Biochemist: A methionine at the very tip of the chain forms part of the site on this target, a four helix bundle protein from Ignavibacteria.

The target sequence is: MDKQQLLNRTKIFALEIINFVSLLPNNNVGNIISRQILKSGTSIGANYRAACRAKSKDDFRYKIKIVEEEADETLYWLQLIFESKILTDVLVEKLIKEADELTAIFTSISKTSRNS

The starting minibinder is: METALERLRRIASDDPDGIFRAYSAVVADPELAAEVEAKYREKRGNKDYDDESQLLAGIGVLLA

In silico complex, binder last:
Amino acid sequence: MDKQQLLNRTKIFALEIINFVSLLPNNNVGNIISRQILKSGTSIGANYRAACRAKSKDDFRYKIKIVEEEADETLYWLQLIFESKILTDVLVEKLIKEADELTAIFTSISKTSRNS
Amino acid sequence: METALERLRRIASDDPDGIFRAYSAVVADPELAAEVEAKYREKRGNKDYDDESQLLAGIGVLLA
């Protein structure tokens, strides 16, 4: 994997989240979760792009921490959706797996940037 | 002689490309890949990540 592949992977994930929120129920819970996950799920890629354009090592480290936080938040919302039984579809399990993997990747990048 | 961990730390840096230099080194070295996998399993157990995610996550655990 290289930087461009990870940029593309986070973009694909954002597009999947955009499509996914249409499956949530049109009620108070579904509408609130839709807004939260749409923001956090698309912010992963947006902030990773910004991190790749960082003008200093401190700027890079700061932006990567934001990416890690957004990935972890997105994972949390997906887990709530699945565990509350709002949606238990295979698509939710796939998105949970991807969000968990993205969280692990950005945690790794955050740790290597902090220890250098 | 430089250890696998020392080599990986030297290759990785706090720029956008550092983690990917480390990834490439791990892919090219079966002994290093085994060490990274062992560290991944120690921290994350038997999660069924894809191969690329597993290696990237393991590098972070090893270097932490």

Structural biologist: Every structure and binding effect here is predicted by computation, not measured. That methionine, the target's Met1, lies beside a helical face running from Lys97 to Thr112. Each round is compared with the baseline, the best design so far.

Biochemist: What do Phe20→Met and Leu56→Arg do to the binder?

Structural biologist: It ranks far worse, with no reliable placement on the target. Phe20 had nestled against the target's Met1, Asp2, Lys3 and Leu6, and Leu56 against Met1 and Ile105. Losing the ring or adding charge could each spoil this partly greasy patch.

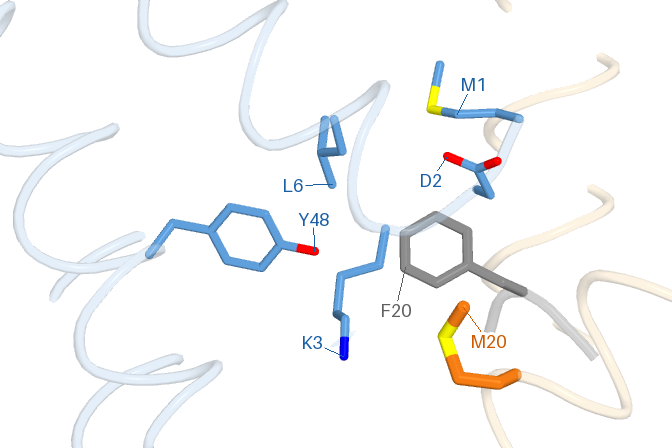
Phe20→Met overlaid on the earlier pose near target Met1, Lys3 and Leu6, with the old side chain gray, the new orange and the target blue. Throughout, dashed lines are the polar contacts of just the one model drawn; the text counts only contacts that most of the models share.

Biochemist: And Asp50→Ser with Ser53→Val?

Structural biologist: The pair ranks better and becomes the baseline. Loop residue Asp50 formed a salt bridge with target Arg9 but sat near the negative Glu101; serine makes a backbone hydrogen bond to that glutamate. In helix 4, valine gives up Ser53's hydrogen bonds while still touching target Glu101 and Ile105. Less repulsion or better nonpolar contact may explain the gain.

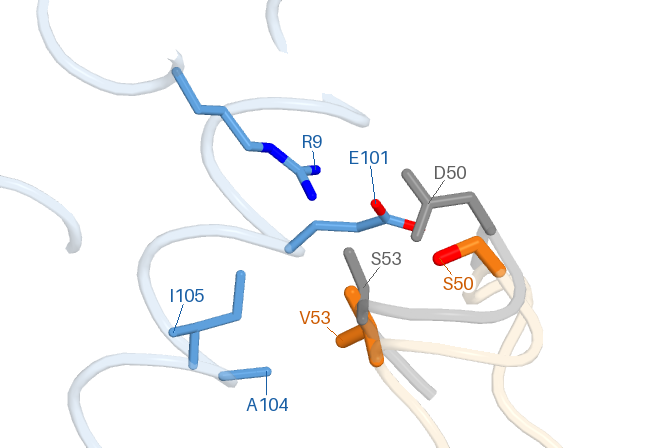
Asp50→Ser and Ser53→Val beside target Arg9, Glu101 and Ile105.

Biochemist: What about the binder's own Arg9→Gln, plus Ser50→Asn?

Structural biologist: That ranks far worse, and no dependable complex emerges. The old residues made backbone hydrogen bonds to target Arg114 and Glu101, respectively. Such bonds could survive a side-chain replacement, so the contacts leave this unexplained.

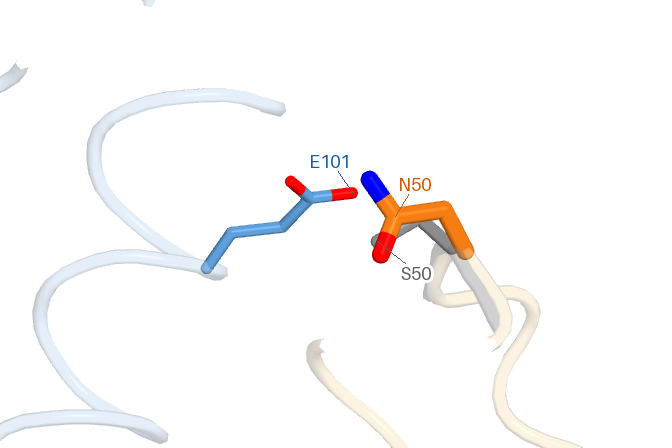
Ser50→Asn beside target Glu101.

Biochemist: How does Arg44→Tyr fare, in helix 3?

Structural biologist: It ranks better and is kept. The baseline's arginine had no lasting partner, whereas tyrosine rests against target Ala104. A flat ring plausibly covers that small methyl group well. Binder Asp48 also regains a backbone hydrogen bond to target Lys97.

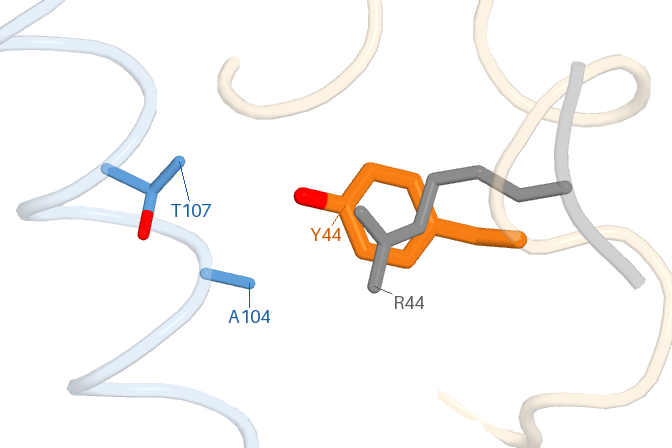
Arg44→Tyr near target Ala104 and Thr107, with the old binder overlaid on the new pose.

Biochemist: And Ala57→Arg, in helix 4?

Structural biologist: The design ranks far worse. Alanine only grazed target Ala104 and Ser108. Arginine presses against Ala104, while the binder's distant Asp14 loses its salt bridge to target Arg61. The added bulk may shift the whole binder.

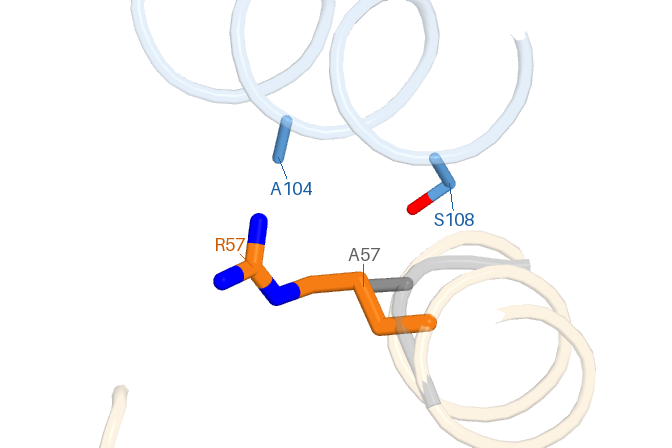
Ala57→Arg beside target Ala104 and Ser108.

Biochemist: What comes of Asp14→Leu with Val53→Ile?

Structural biologist: They rank worse. Loop residue Asp14 paired with target Arg61 and touched Lys57 and Ser113; leucine holds none of these. Isoleucine keeps valine's partners, so I suspect the lost charge, though neither replacement is tested alone.

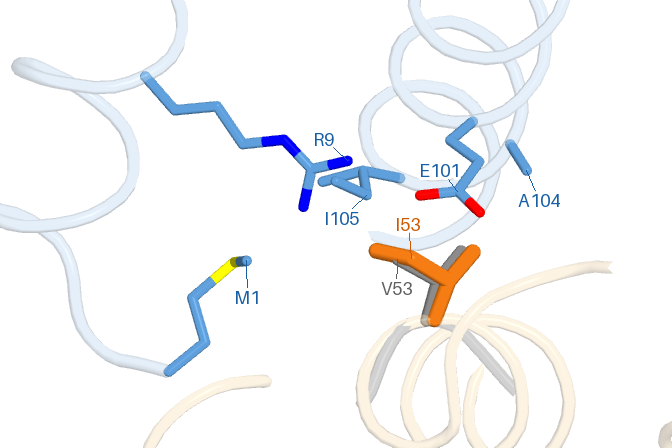
Val53→Ile among target Arg9, Glu101 and Ile105.

Biochemist: And Asp17→Glu with Val53→Glu?

Structural biologist: This round ranks far worse, leaving the binder's position uncertain. Asp17, in helix 2, paired with target Lys3, and Val53 lay against Glu101 and Ile105. A carboxylate at 53 might repel Glu101, but the longer acid at 17 could also contribute.

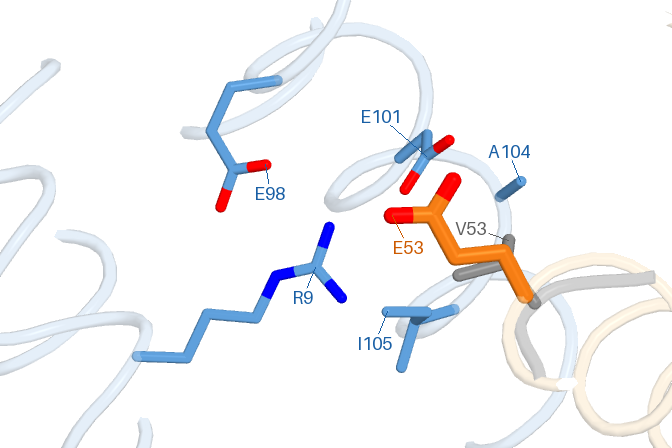
Val53→Glu overlaid on the earlier pose near target Arg9, Glu101 and Ile105.

Biochemist: What about Ser13→Thr and Ile19→Phe?

Structural biologist: Together they rank better, and both carry forward. Loop position 13 has no persistent target contact either way. In helix 2, isoleucine reached only target Ile109, while phenylalanine spans Ser108, Ile109 and Thr112. Binder Tyr23 also meets target Met1. The ring's broader coverage is the likelier cause, though threonine may contribute.

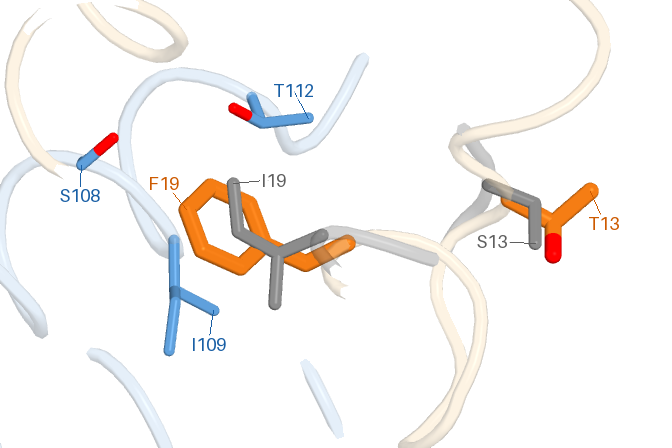
Ile19→Phe and Ser13→Thr with target Ser108, Ile109 and Thr112.

Biochemist: How do Asp17→Asn and Glu52→Ile do?

Structural biologist: They rank far worse. Asp17 had its salt bridge to target Lys3, and Glu52, in helix 4, hydrogen-bonded to the backbone of target Met1. Neither neutral replacement stays in contact, suggesting that the acids help secure the target's amino terminus.

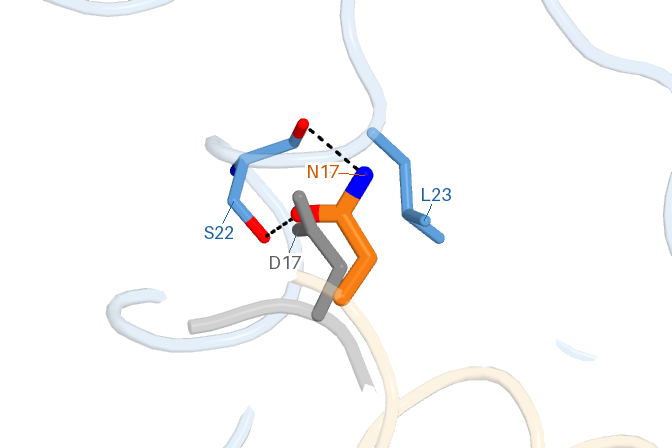
Asp17→Asn near target Ser22 and Leu23, with the old binder overlaid on the new pose.

Biochemist: And Phe19→Met with Ser50→Leu?

Structural biologist: That variant ranks far worse and finds no convincing fit. It removes the ring covering target Ile109 and puts a bulky, greasy group where serine approached target Glu101. Either could be responsible.

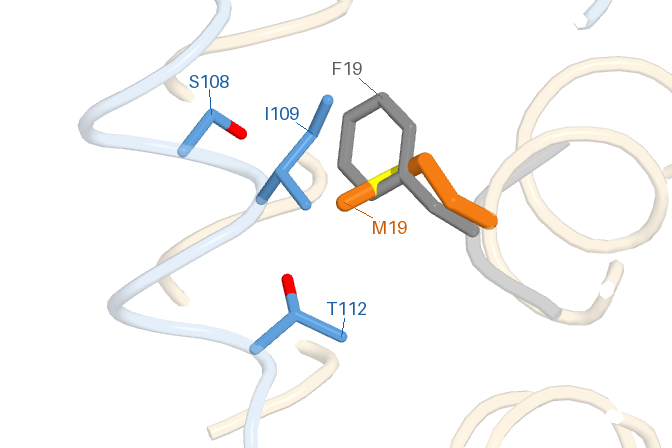
Phe19→Met overlaid on the earlier pose near target Ser108, Ile109 and Thr112.

Biochemist: What does Pro16→Trp do, in the loop before helix 2?

Structural biologist: It ranks worse. Proline tucked against target Cys52 and Phe60; tryptophan meets Ser56, Lys57 and Phe60, and binder Asp14 loses its salt bridge. Compact, rigid proline probably sets this loop's shape better.

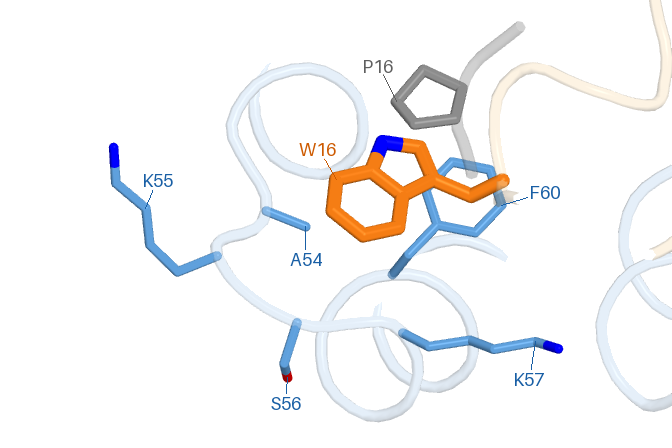
Pro16→Trp near target Ser56, Lys57 and Phe60, with the old binder overlaid on the new pose.

Biochemist: And Ala33→Leu, in helix 3?

Structural biologist: The ranking is about level, so the baseline stands. Neither side chain engages the target, which presumably leaves the extra nonpolar surface with little to do.

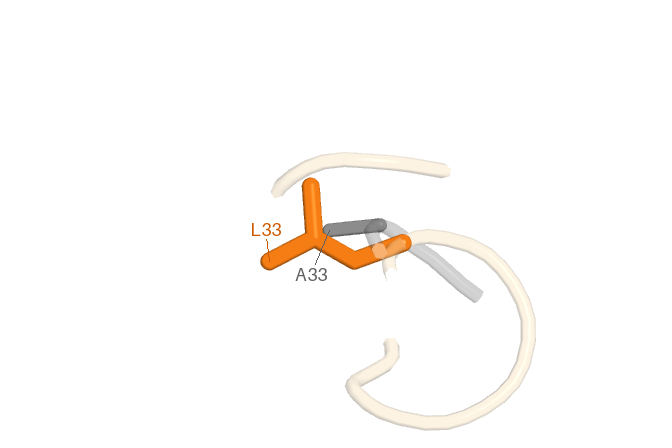
Ala33→Leu, with no target residue close enough to draw.

Biochemist: What about Ile59→Val and Gly60→Ser, in helix 4?

Structural biologist: The result ranks far worse. Valine loses isoleucine's light touch on target Ser108 and Thr112. Serine contacts Ser108 but lacks glycine's backbone hydrogen bond to it, and binder Tyr44 and Lys47 lose target Ala104 and Asp100. Glycine may let the helices approach closely, though the two effects aren't separated.

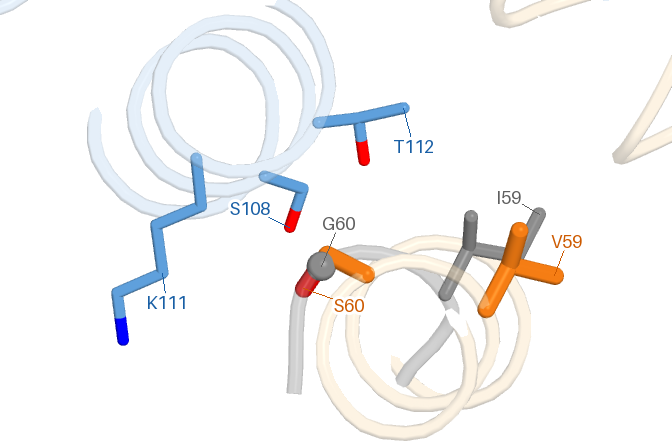
Ile59→Val and Gly60→Ser near target Ser108, Lys111 and Thr112.

Biochemist: And Ala12→Leu with Leu63→Ser?

Structural biologist: These rank worse. The old residues, in a loop and helix 4 respectively, only brushed target Thr112. Both replacements touch it more fully, and Ser63 adds a backbone hydrogen bond to target Asn115. Binder Asp14 loses target Ser113, but the contacts offer no clear explanation.

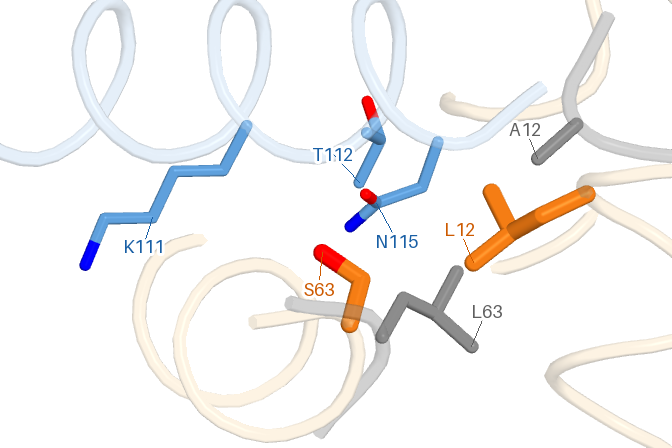
Ala12→Leu and Leu63→Ser near target Lys111, Thr112 and Asn115.

Biochemist: How does Val53→Tyr fare?

Structural biologist: Tyrosine ranks far worse, with no trustworthy bound arrangement. Valine fitted against target Glu101 and Ile105, in a space probably too tight for an aromatic ring.

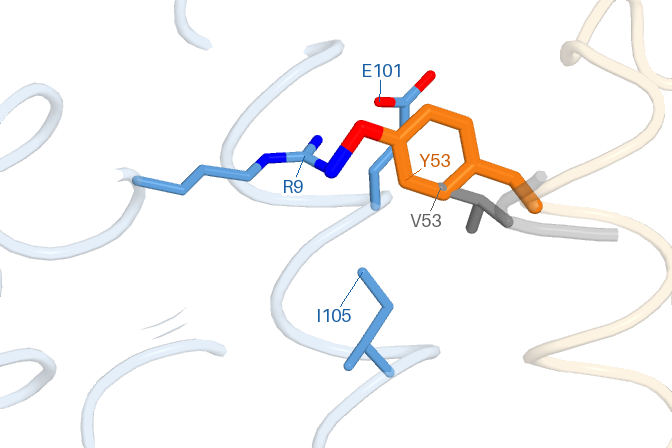
Val53→Tyr with target Arg9, Glu101 and Ile105.

Biochemist: What happens with Phe19→Ile, keeping Thr13?

Structural biologist: The reversal ranks worse. Isoleucine retains target Ile109 but loses Ser108 and Thr112, and binder Asp14's salt bridge goes too. This isolates position 19 and supports the ring's role in the earlier gain.

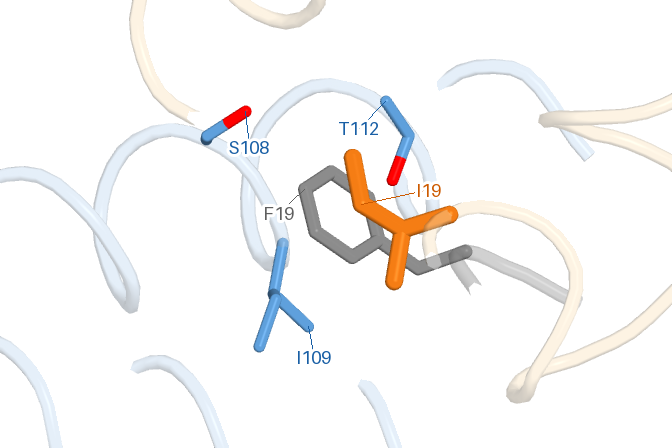
Phe19→Ile beside target Ser108, Ile109 and Thr112.

Biochemist: And Glu52→Ile alone?

Structural biologist: It ranks far worse. Isoleucine still touches target Met1, but its side chain cannot hydrogen-bond to that backbone. The polar interaction seems important, and its loss could account for much of the drop when Asp17→Asn accompanies it.

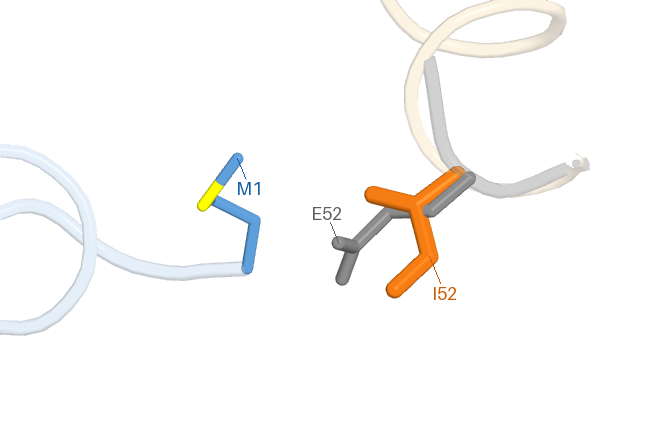
Glu52→Ile beside target Met1.

Biochemist: Which design comes out best overall?

Structural biologist: The one carrying Ser13→Thr, Ile19→Phe, Arg44→Tyr, Asp50→Ser and Ser53→Val. It ranks far better than the start, with a confidently predicted interface.

Its sequence is: METALERLRRIATDDPDGFFRAYSAVVADPELAAEVEAKYREKYGNKDYSDEVQLLAGIGVLLA

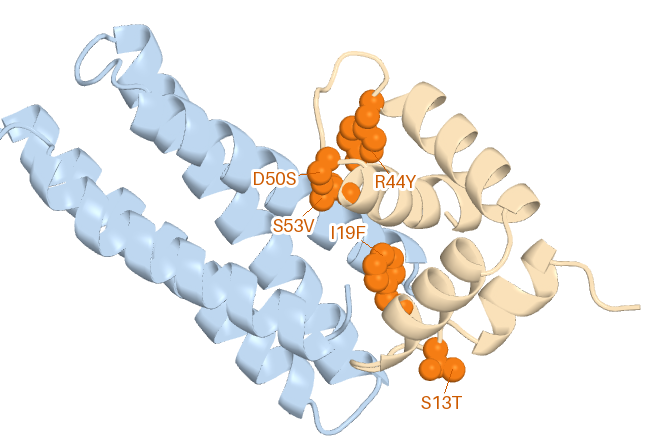
The final complex, with the target pale blue, the binder pale orange and side chains that differ from the start as orange spheres.

Biochemist: So what does this target want from a binder?

Structural biologist: The predictions favor aromatic rings over its nonpolar patches: binder Phe19 across target Ile109 and Thr112, Tyr44 on Ala104, and probably Phe20 by Met1 and Leu6. Near target Glu101 they favor the small, uncharged pair Ser50 and Val53. Binder Tyr49 and Leu56 also line the interface, though neither is tested alone.

At the edges they favor keeping the binder's acids, most clearly Glu52 at the backbone of target Met1, and more tentatively Asp14 at Arg61 and Asp17 at Lys3. Binder Pro16, Ala57 and probably Gly60 are best left compact. The predictions discourage bulky replacements at 16, 53 and 57, and trading a polar interaction for greasy contact alone.